# Shaping an antibody against ferrous iron transport protein A

Our target is ferrous iron transport protein A from Pseudomonadota, a small protein involved in bacterial iron uptake. The site we are looking at spans strands, loops and part of a helix, and sets a hydrophobic patch among many arginines and lysines.

Here is the target: MQLRDMKPGQRGVVKGFLPGNTEYRKKLFSLGVLPNTRFEVTRVAPLGDPVEIKLRGSFISVRKAEIEIIDVRPL

And here is our starting antibody Fv: VH: EVQLVQSGAEVKKPGSSVKVSCKASGYTFTSYNLHWVRQAPGQGLEWIGEILPYYEVTNYNQKFKDRATLTVDKSTSTAYMELSSLRSEDTAVYYCARILSDGDGVHSFAIWGQGTLVTVSS VL: DIQMTQSPSSVSASVGDRVTITCKASQGISDELAWYQQKPGKSPKLLIYAASNLQSGVPSRFSDSGSGTDFTLTISSLQPEDFATYFCQQYYSEPLTFGGGTKVEIK

Backbone model:
Amino acid sequence: MQLRDMKPGQRGVVKGFLPGNTEYRKKLFSLGVLPNTRFEVTRVAPLGDPVEIKLRGSFISVRKAEIEIIDVRPL
Amino acid sequence: EVQLVQSGAEVKKPGSSVKVSCKASGYTFTSYNLHWVRQAPGQGLEWIGEILPYYEVTNYNQKFKDRATLTVDKSTSTAYMELSSLRSEDTAVYYCARILSDGDGVHSFAIWGQGTLVTVSS
Amino acid sequence: DIQMTQSPSSVSASVGDRVTITCKASQGISDELAWYQQKPGKSPKLLIYAASNLQSGVPSRFSDSGSGTDFTLTISSLQPEDFATYFCQQYYSEPLTFGGGTKVEIK
């Protein structure tokens, strides 16, 4: 399941990243978006980009390219 | 059966380093984060950091970031915690712990090593 | 850092007693709380995660109530094997932090 499929108020766990996107994965790691991290979707912009999530006690915005590669499990 | 087996107790002098091992068995080592937690005598638990073996990505408690190093050897399913510049207040039992699951329990710890006593004294 | 304050620090109780242990977070942590039991010389044992989920193999006499900042672990009828120290843990934000512990002793 991908992050783009989630709605505000839903909680999930980051599971990993689609293959071949090493640059985006490294950026996401620097933002604290690691596998097996809990998050909550707090806001989704009208066109689905950006998506704001609460993760590790902080709010971060994830852009369209990053939204497409984040594999998640909804809770 | 899922197990975490840690290396034996160590006595160290101030200013030295210690490296504690944690050998995992009974599960897919690369798929679950391993955390390190310590407990000083008569005190509570303190989180040191975590590592996900698949990516070898680490995340540290800021208190320990300059002194702690978490690594893994995927070929032996073994995690390591190294703590440098040891002080007497680093005397504690050090635990490795695995997250409960890759769902609801990702930041709670169901599987613990037996603990490794590290004593720092002159 | 989120401080986790447990009370009491110790309690003396008899087998069959109802025991309650409180854990207070310095800020809201939603349901992102776990409880552990630790016996002398042993590793912690997970009892409850996500504030309400009883870990597999843990007796139903253990329960949690609360959310946000105030949580209570209850042992409905204390058994001989329940004499131990109990810790709460938050995982709402980093660093992960634990309460100072509550020692449950035989009266």
């Amino acid at each position: 399941m991908q992050l783009r499929d989630m709605k505000p108020g839903q909680r999930g766990v980051v599971k990993g990243f689609l293959p071949g996107n090493t640059e985006y994965r490294k950026k996401l790691f620097s933002l604290g978006v690691l596998p097996n991290t809990r998050f909550e979707v707090t806001r989704v912009a009208p066109l689905g980009d950006p998506v704001e999530i609460k993760l590790r006690g902080s709010f971060i915005s994830v852009r369209k390219a990053e939204i497409e590669i984040i594999d998640v499990r909804p809770l | 059966e899922v197990q975490l087996v840690q290396s034996g107790a160590e006595v160290k002098k101030p200013g030295s380093s210690v490296k504690v091992s944690c050998k995992a068995s009974g599960y897919t080592f690369t798929s679950y984060n391993l955390h390190w937690v310590r407990q000083a005598p008569g005190q509570g638990l303190e989180w040191i950091g975590e590592i996900l073996p698949y990516y070898e990505v680490t995340n540290y408690n800021q208190k320990f970031k300059d002194r702690a190093t978490l690594t893994v050897d995927k070929s032996t399913s073994t995690a390591y915690m190294e703590l440098s510049s040891l002080r007497s207040e680093d005397t504690a039992v050090y635990y490795c712990a695995r997250i409960l699951s890759d769902g609801d329990g990702v930041h709670s710890f169901a599987i613990w090593g037996q603990g490794t006593l590290v004593t720092v004294s002159s | 850092d989120i401080q986790m304050t447990q009370s009491p620090s110790s309690v003396s109780a008899s087998v069959g007693d109802r025991v309650t242990i409180t854990c207070k977070a310095s800020q809201g942590i939603s349901d992102e709380l776990a409880w552990y039991q630790q016996k002398p010389g042993k590793s912690p044992k997970l009892l409850i995660y996500a504030a309400s989920n009883l870990q597999s193999g843990v007796p139903s006499r253990f329960s949690d109530s609360g959310s946000g900042t105030d949580f209570t672990l209850t042992i409905s009828s204390l058994q001989p094997e329940d004499f131990a120290t109990y810790f709460c843990q938050q995982y709402y934000s980093e660093p992960l932090t634990f309460g100072g512990g509550t020692k449950v002793e035989i009266k």

Binder residues are marked HC for heavy chain or LC for light chain, and are numbered sequentially along each chain. Every structure and every effect on binding here is computed, and none is measured. Each mutant is made from the current lead, the best design so far, and compared with it.

## 1. HC D102->Y

HC D102->Y, in CDR-H3, may render the binder less potent than the starting design, according to the prediction. The aspartate forms salt bridges with target K15 and R73, while the tyrosine cannot be placed reliably. Lost charge or added bulk could be responsible, but the contacts cannot tell us which.

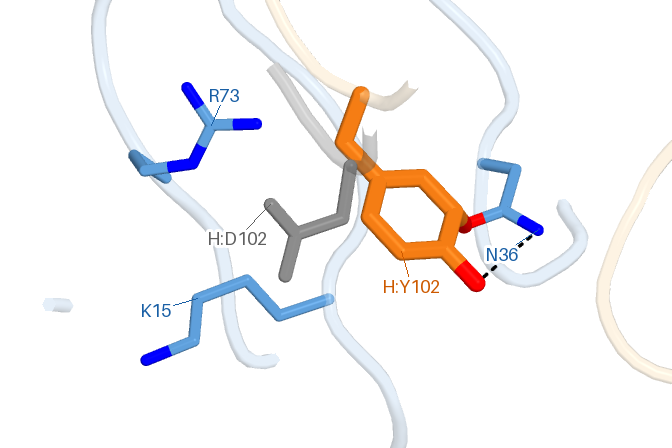
HC D102->Y, with the old side chain in gray, the new one in orange, and target K15, N36 and R73 in blue. In every panel, a dashed line is a polar contact in that particular model; only those that persist from model to model count as bonds in the text.

## 2. HC Y55->D

HC Y55->D, within CDR-H2, is predicted to strongly disfavor binding. The tyrosine lies against target R25, F29 and P35, and the aspartate has no dependable modelled position. A short, charged side chain is probably a poor substitute for a ring on this largely hydrophobic patch.

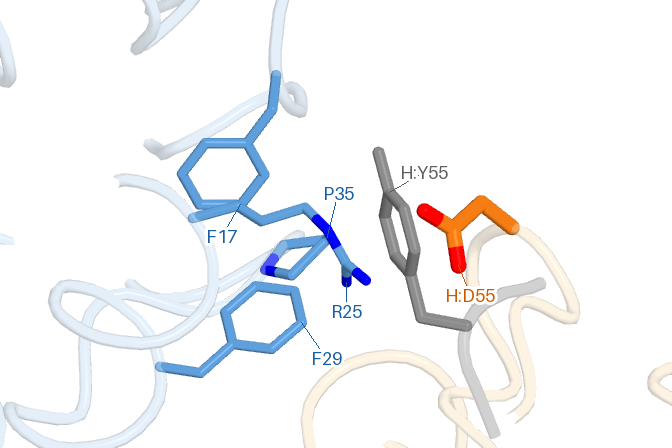
HC Y55->D beside target F17, R25, F29 and P35.

## 3. LC Y91->K

After LC Y91->K, in CDR-L3, we expect a loss in affinity, so the starting design remains the current lead. The tyrosine rests against target R38. The lysine's placement is uncertain, but bringing a positive charge near that arginine is plausibly unfavorable.

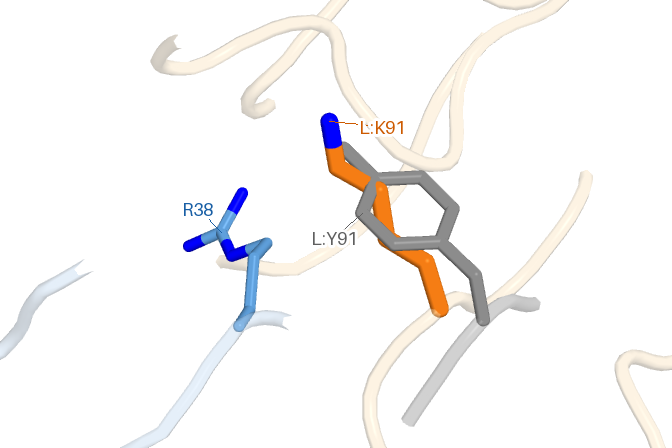
LC Y91->K beside target R38.

## 4. LC E94->D

LC E94->D, in CDR-L3, is predicted to make the binder more potent, and this mutant becomes the current lead. Either acid packs against target R56 and forms a salt bridge with it, but the aspartate adds a hydrogen bond between their backbones. The shorter side chain may let the loop settle closer.

Elsewhere, HC N33 gains a hydrogen bond to the target P35 backbone, LC Y92 gains one to target K54, and HC Y55 reaches target F17. HC V106 loses touch with target V13.

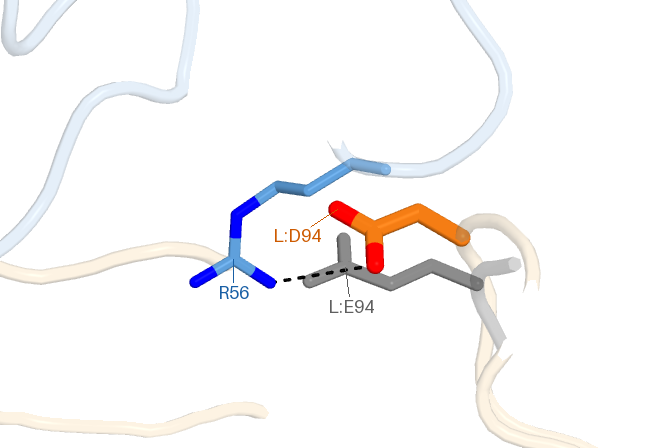
LC E94->D beside target R56.

## 5. HC D102->P

HC D102->P strongly favors binding in the prediction, and we carry it forward. In the current lead the aspartate only grazes target R73, and the proline only grazes target N36, so look at the neighbors. The HC G103 backbone now hydrogen-bonds to target N36 and R73, and HC H107 bonds to target R56. Meanwhile, packing is lost between HC V106 and target N36 and R38, and between HC H107 and target T37.

Proline restricts the backbone, so it may hold CDR-H3 in a useful shape, which tyrosine would not do.

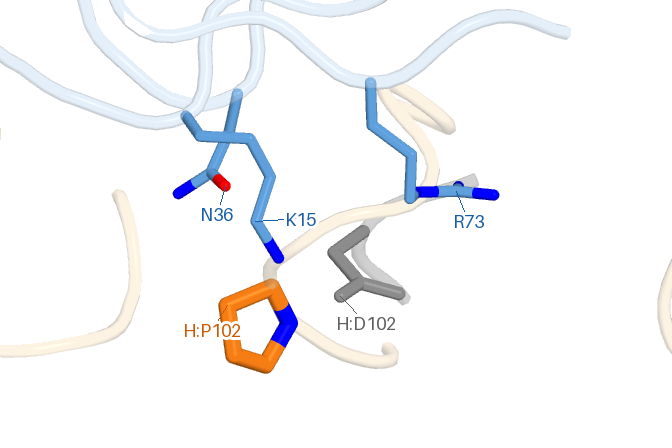
HC D102->P with target K15, N36 and R73.

## 6. LC D94->F

After LC D94->F, the binder is expected to show a large loss in affinity. Phenylalanine still leans on target R56, but the salt bridge and backbone hydrogen bond are gone. HC E50 also loses its salt bridge to that arginine, and the contacts around target N36 rearrange. It seems that packing cannot replace an acidic partner here, and we keep the aspartate.

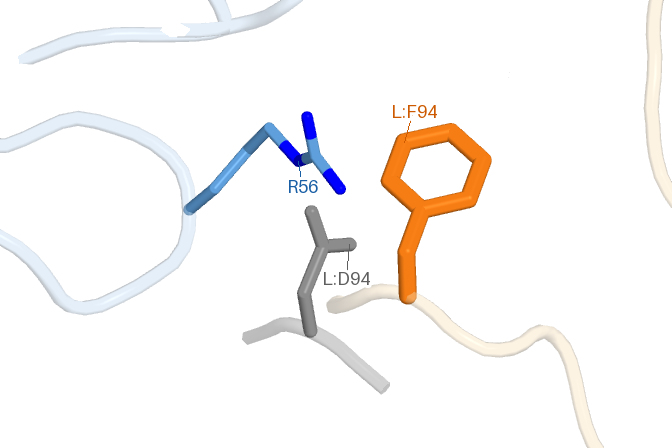
LC D94->F beside target R56.

## 7. LC Y92->D

LC Y92->D, in CDR-L3, is predicted to leave the binder about as potent as the current lead, which stays in place. The tyrosine hydrogen-bonds to target K54, whereas the aspartate merely brushes target R56 and G57. That bond appears dispensable.

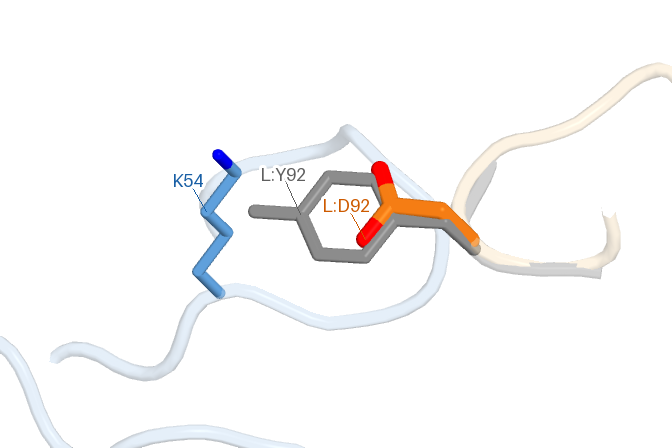
LC Y92->D with target K54.

## 8. HC N33->Q

HC N33->Q, within CDR-H1, has a roughly neutral influence on computed binding and is not kept. Both amides hydrogen-bond to target N36 and the target P35 backbone. Glutamine adds packing against target N36 while HC I99 loses it, so this may be an even trade.

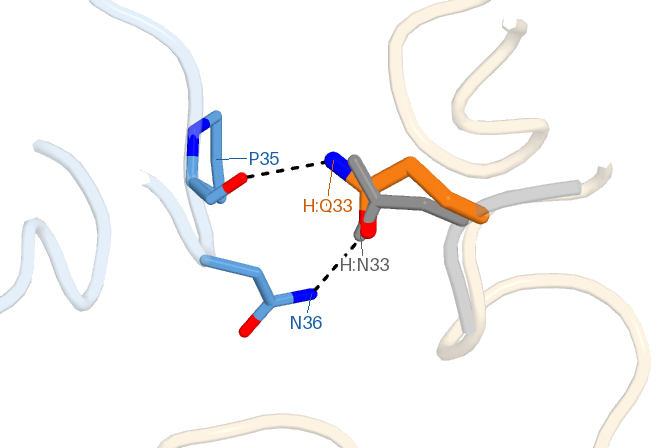
HC N33->Q beside target P35 and N36.

## 9. LC S93->F

After LC S93->F, in CDR-L3, we expect near parity in affinity, and the serine stays. A hydrogen bond to the target R56 backbone gives way to packing against target G57, with no apparent advantage to either.

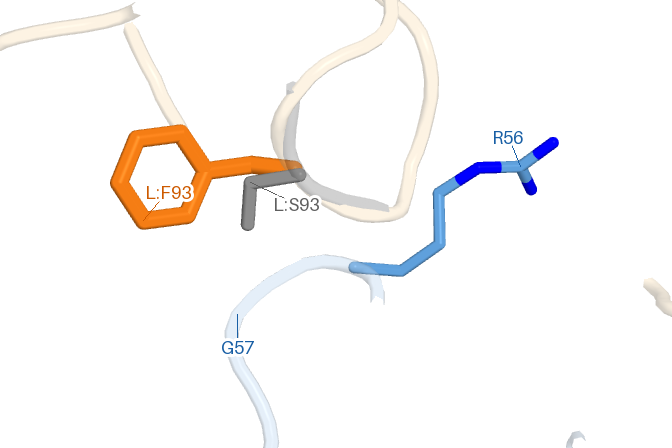
LC S93->F with target R56 and G57.

## 10. HC Y55->T

HC Y55->T is predicted to render the binder far less potent. The tyrosine covers target F17, R25, F29 and P35, while the threonine cannot be positioned with confidence. Threonine is uncharged and still fares badly, as aspartate does, which suggests that the shared problem is losing the broad aromatic surface.

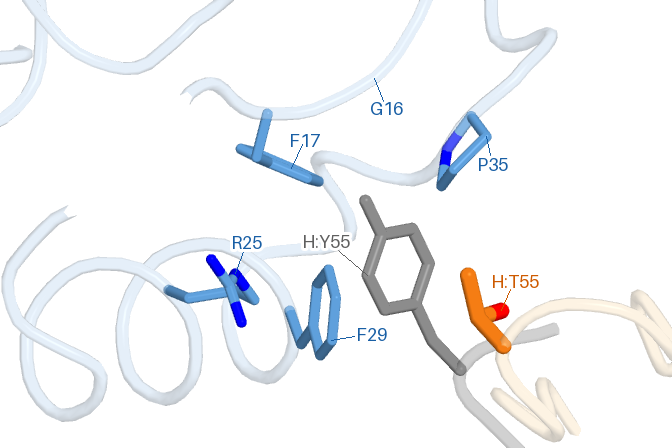
HC Y55->T with target G16, F17, R25, F29 and P35.

## 11. HC H107->Q

HC H107->Q, within CDR-H3, disfavors modelled binding. Glutamine keeps the hydrogen bond to the target N36 backbone but drops the one to target R56. Other contacts shift too: target N36 loses HC N33 and HC I99 and picks up the backbones of HC D104 and HC G105. The histidine ring may be better shaped to link these parts of the site, and it stays.

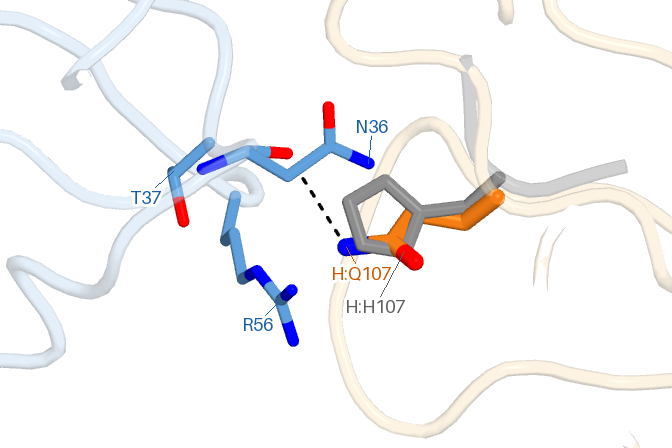
HC H107->Q with target N36, T37 and R56.

## 12. HC G103->D

After HC G103->D, in CDR-H3, the binder is expected to gain affinity, and this mutant becomes the current lead. The backbone keeps its hydrogen bond to target R73 and gives up the one to target N36, while the new side chain forms a salt bridge with target K15.

Next door, HC P102 gains a backbone hydrogen bond to target K15 and packs against target N36, which HC I99 leaves. HC Y55 also bonds to the target F17 backbone. Pairing an acid with the lysine is a likely source of the gain.

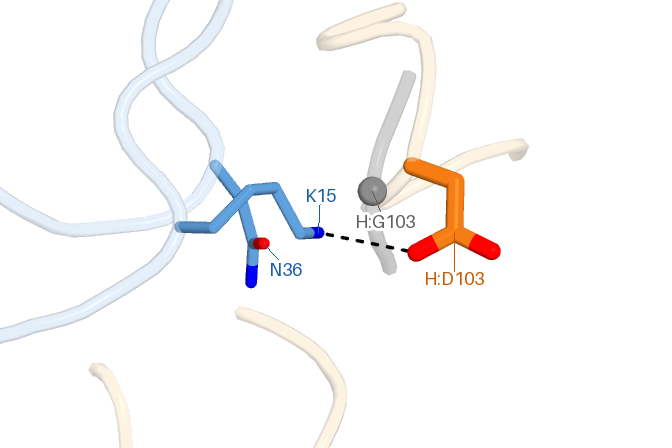
HC G103->D beside target K15 and N36.

## 13. HC V57->I

HC V57->I, in CDR-H2, leaves predicted potency about equal, so we keep the valine. Both side chains sit against target F29 and L34, and isoleucine also reaches target P35. Farther away, LC Y92 loses its bond to target K54. The patch seems to accept the extra carbon without rewarding it.

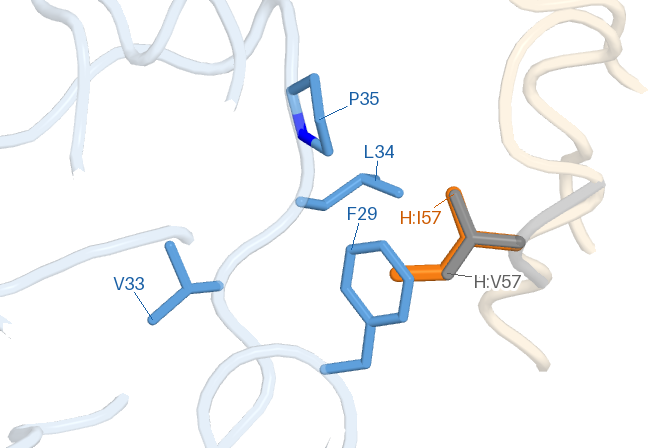
HC V57->I with target F29, V33, L34 and P35.

## 14. HC G105->Q

HC G105->Q, within CDR-H3, is computed to disfavor binding strongly. Glycine only skims target V13, N36 and R38, whereas glutamine packs against target V13 and L75. But the HC D104 backbone loses its hydrogen bond to target R38, and LC L96 comes away from target R56. The loop may need glycine's small size or backbone freedom more than it needs the new packing.

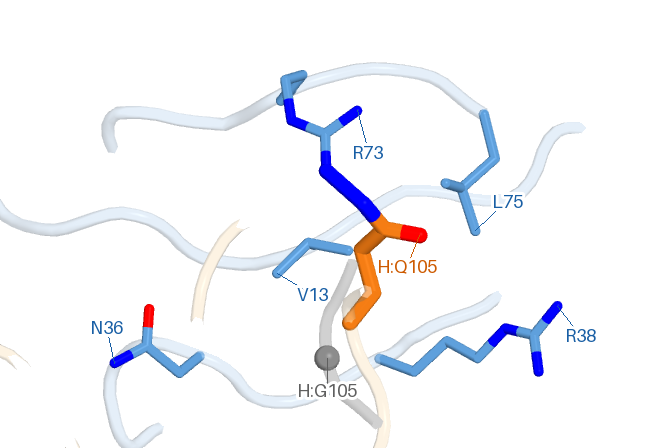
HC G105->Q with target V13, N36, R38, R73 and L75.

## 15. LC S30->I

After LC S30->I, in CDR-L1, expected affinity is on a par with the current lead, which we retain. Serine makes no lasting contact, and isoleucine rests on target R11. Target R38 gains a hydrogen bond from the HC G105 backbone but loses its salt bridge to LC D31, so the changes may cancel.

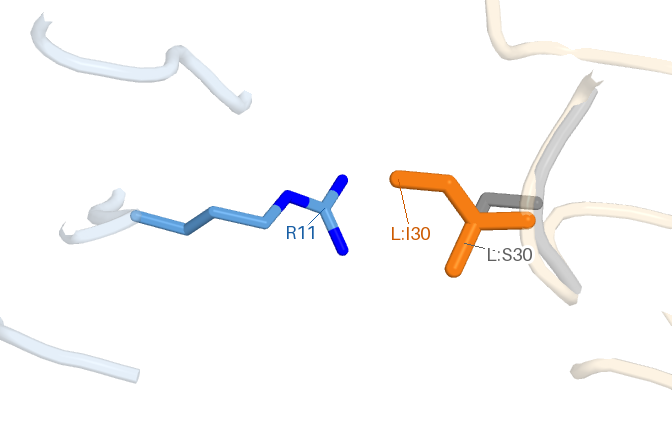
LC S30->I beside target R11.

## 16. LC E32->S

LC E32->S, in CDR-L1, is predicted to leave the binder about equally potent and is not carried forward. The glutamate's salt bridge to target R38 dwindles to a passing contact. Perhaps neighboring LC D31, which pairs with the same arginine, is enough.

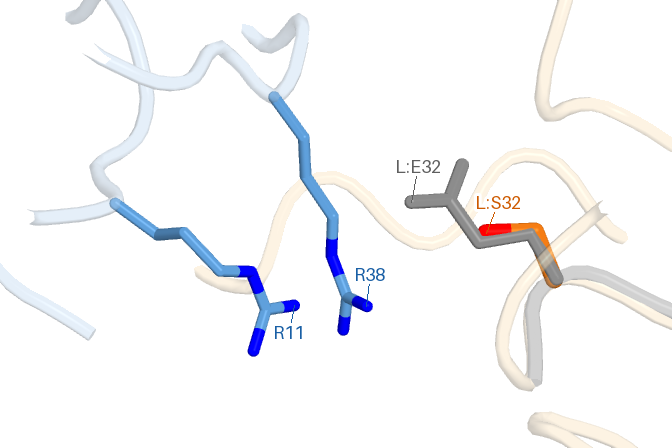
LC E32->S with target R11 and R38.

## 17. LC S93->M

LC S93->M has an essentially neutral influence on predicted binding, and the current lead stands. Here the serine scarcely meets target R56 and G57, while methionine lies against both. As with phenylalanine, added packing at this position seems to bring little.

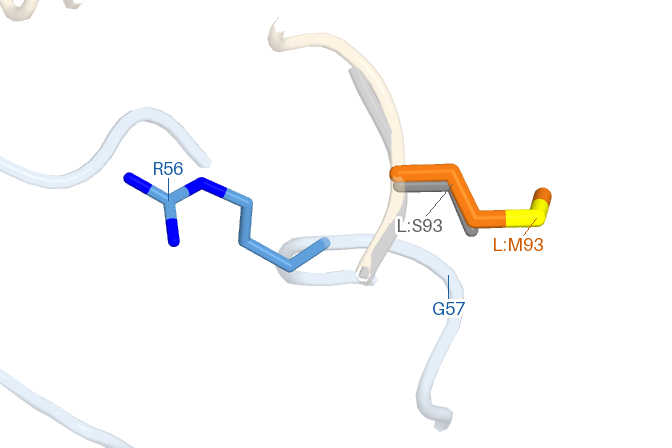
LC S93->M with target R56 and G57.

## The resulting design

The best design of the series carries LC E94->D, HC D102->P and HC G103->D. Its predicted binding is far better than that of the starting design, and its interface is modelled with confidence.

Here is its sequence: VH: EVQLVQSGAEVKKPGSSVKVSCKASGYTFTSYNLHWVRQAPGQGLEWIGEILPYYEVTNYNQKFKDRATLTVDKSTSTAYMELSSLRSEDTAVYYCARILSPDDGVHSFAIWGQGTLVTVSS VL: DIQMTQSPSSVSASVGDRVTITCKASQGISDELAWYQQKPGKSPKLLIYAASNLQSGVPSRFSDSGSGTDFTLTISSLQPEDFATYFCQQYYSDPLTFGGGTKVEIK

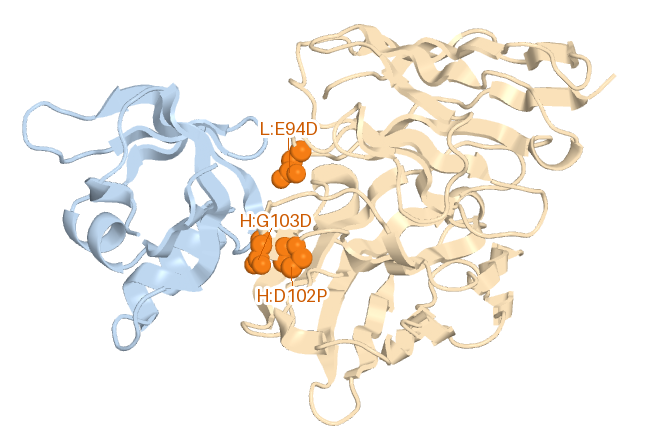
The whole final complex, with the target in pale blue, the binder in pale orange, and side chains that differ from the start as orange spheres.

## What this target wants

So what do the predictions favor? On the hydrophobic patch, they favor a large aromatic at HC 55, covering target F17, R25, F29 and P35, with valine or isoleucine alongside at HC 57. Around target R56, they favor an acid at LC 94, aspartate over glutamate, together with HC E50 and a histidine at HC 107. In CDR-H3, they favor proline at HC 102, an aspartate at HC 103 facing target K15, and glycine at HC 105. Either amide serves at HC 33, against target P35 and N36, and LC 30, 32, 92 and 93 tolerate the mutations tried.

The predictions argue against small polar residues at HC 55, phenylalanine in place of the LC 94 acid, lysine at LC 91, tyrosine at HC 102, and glutamine at HC 105 or HC 107. Across this series, well-placed acids, an intact aromatic contact and, apparently, the shape of CDR-H3 do more for predicted binding than extra packing does.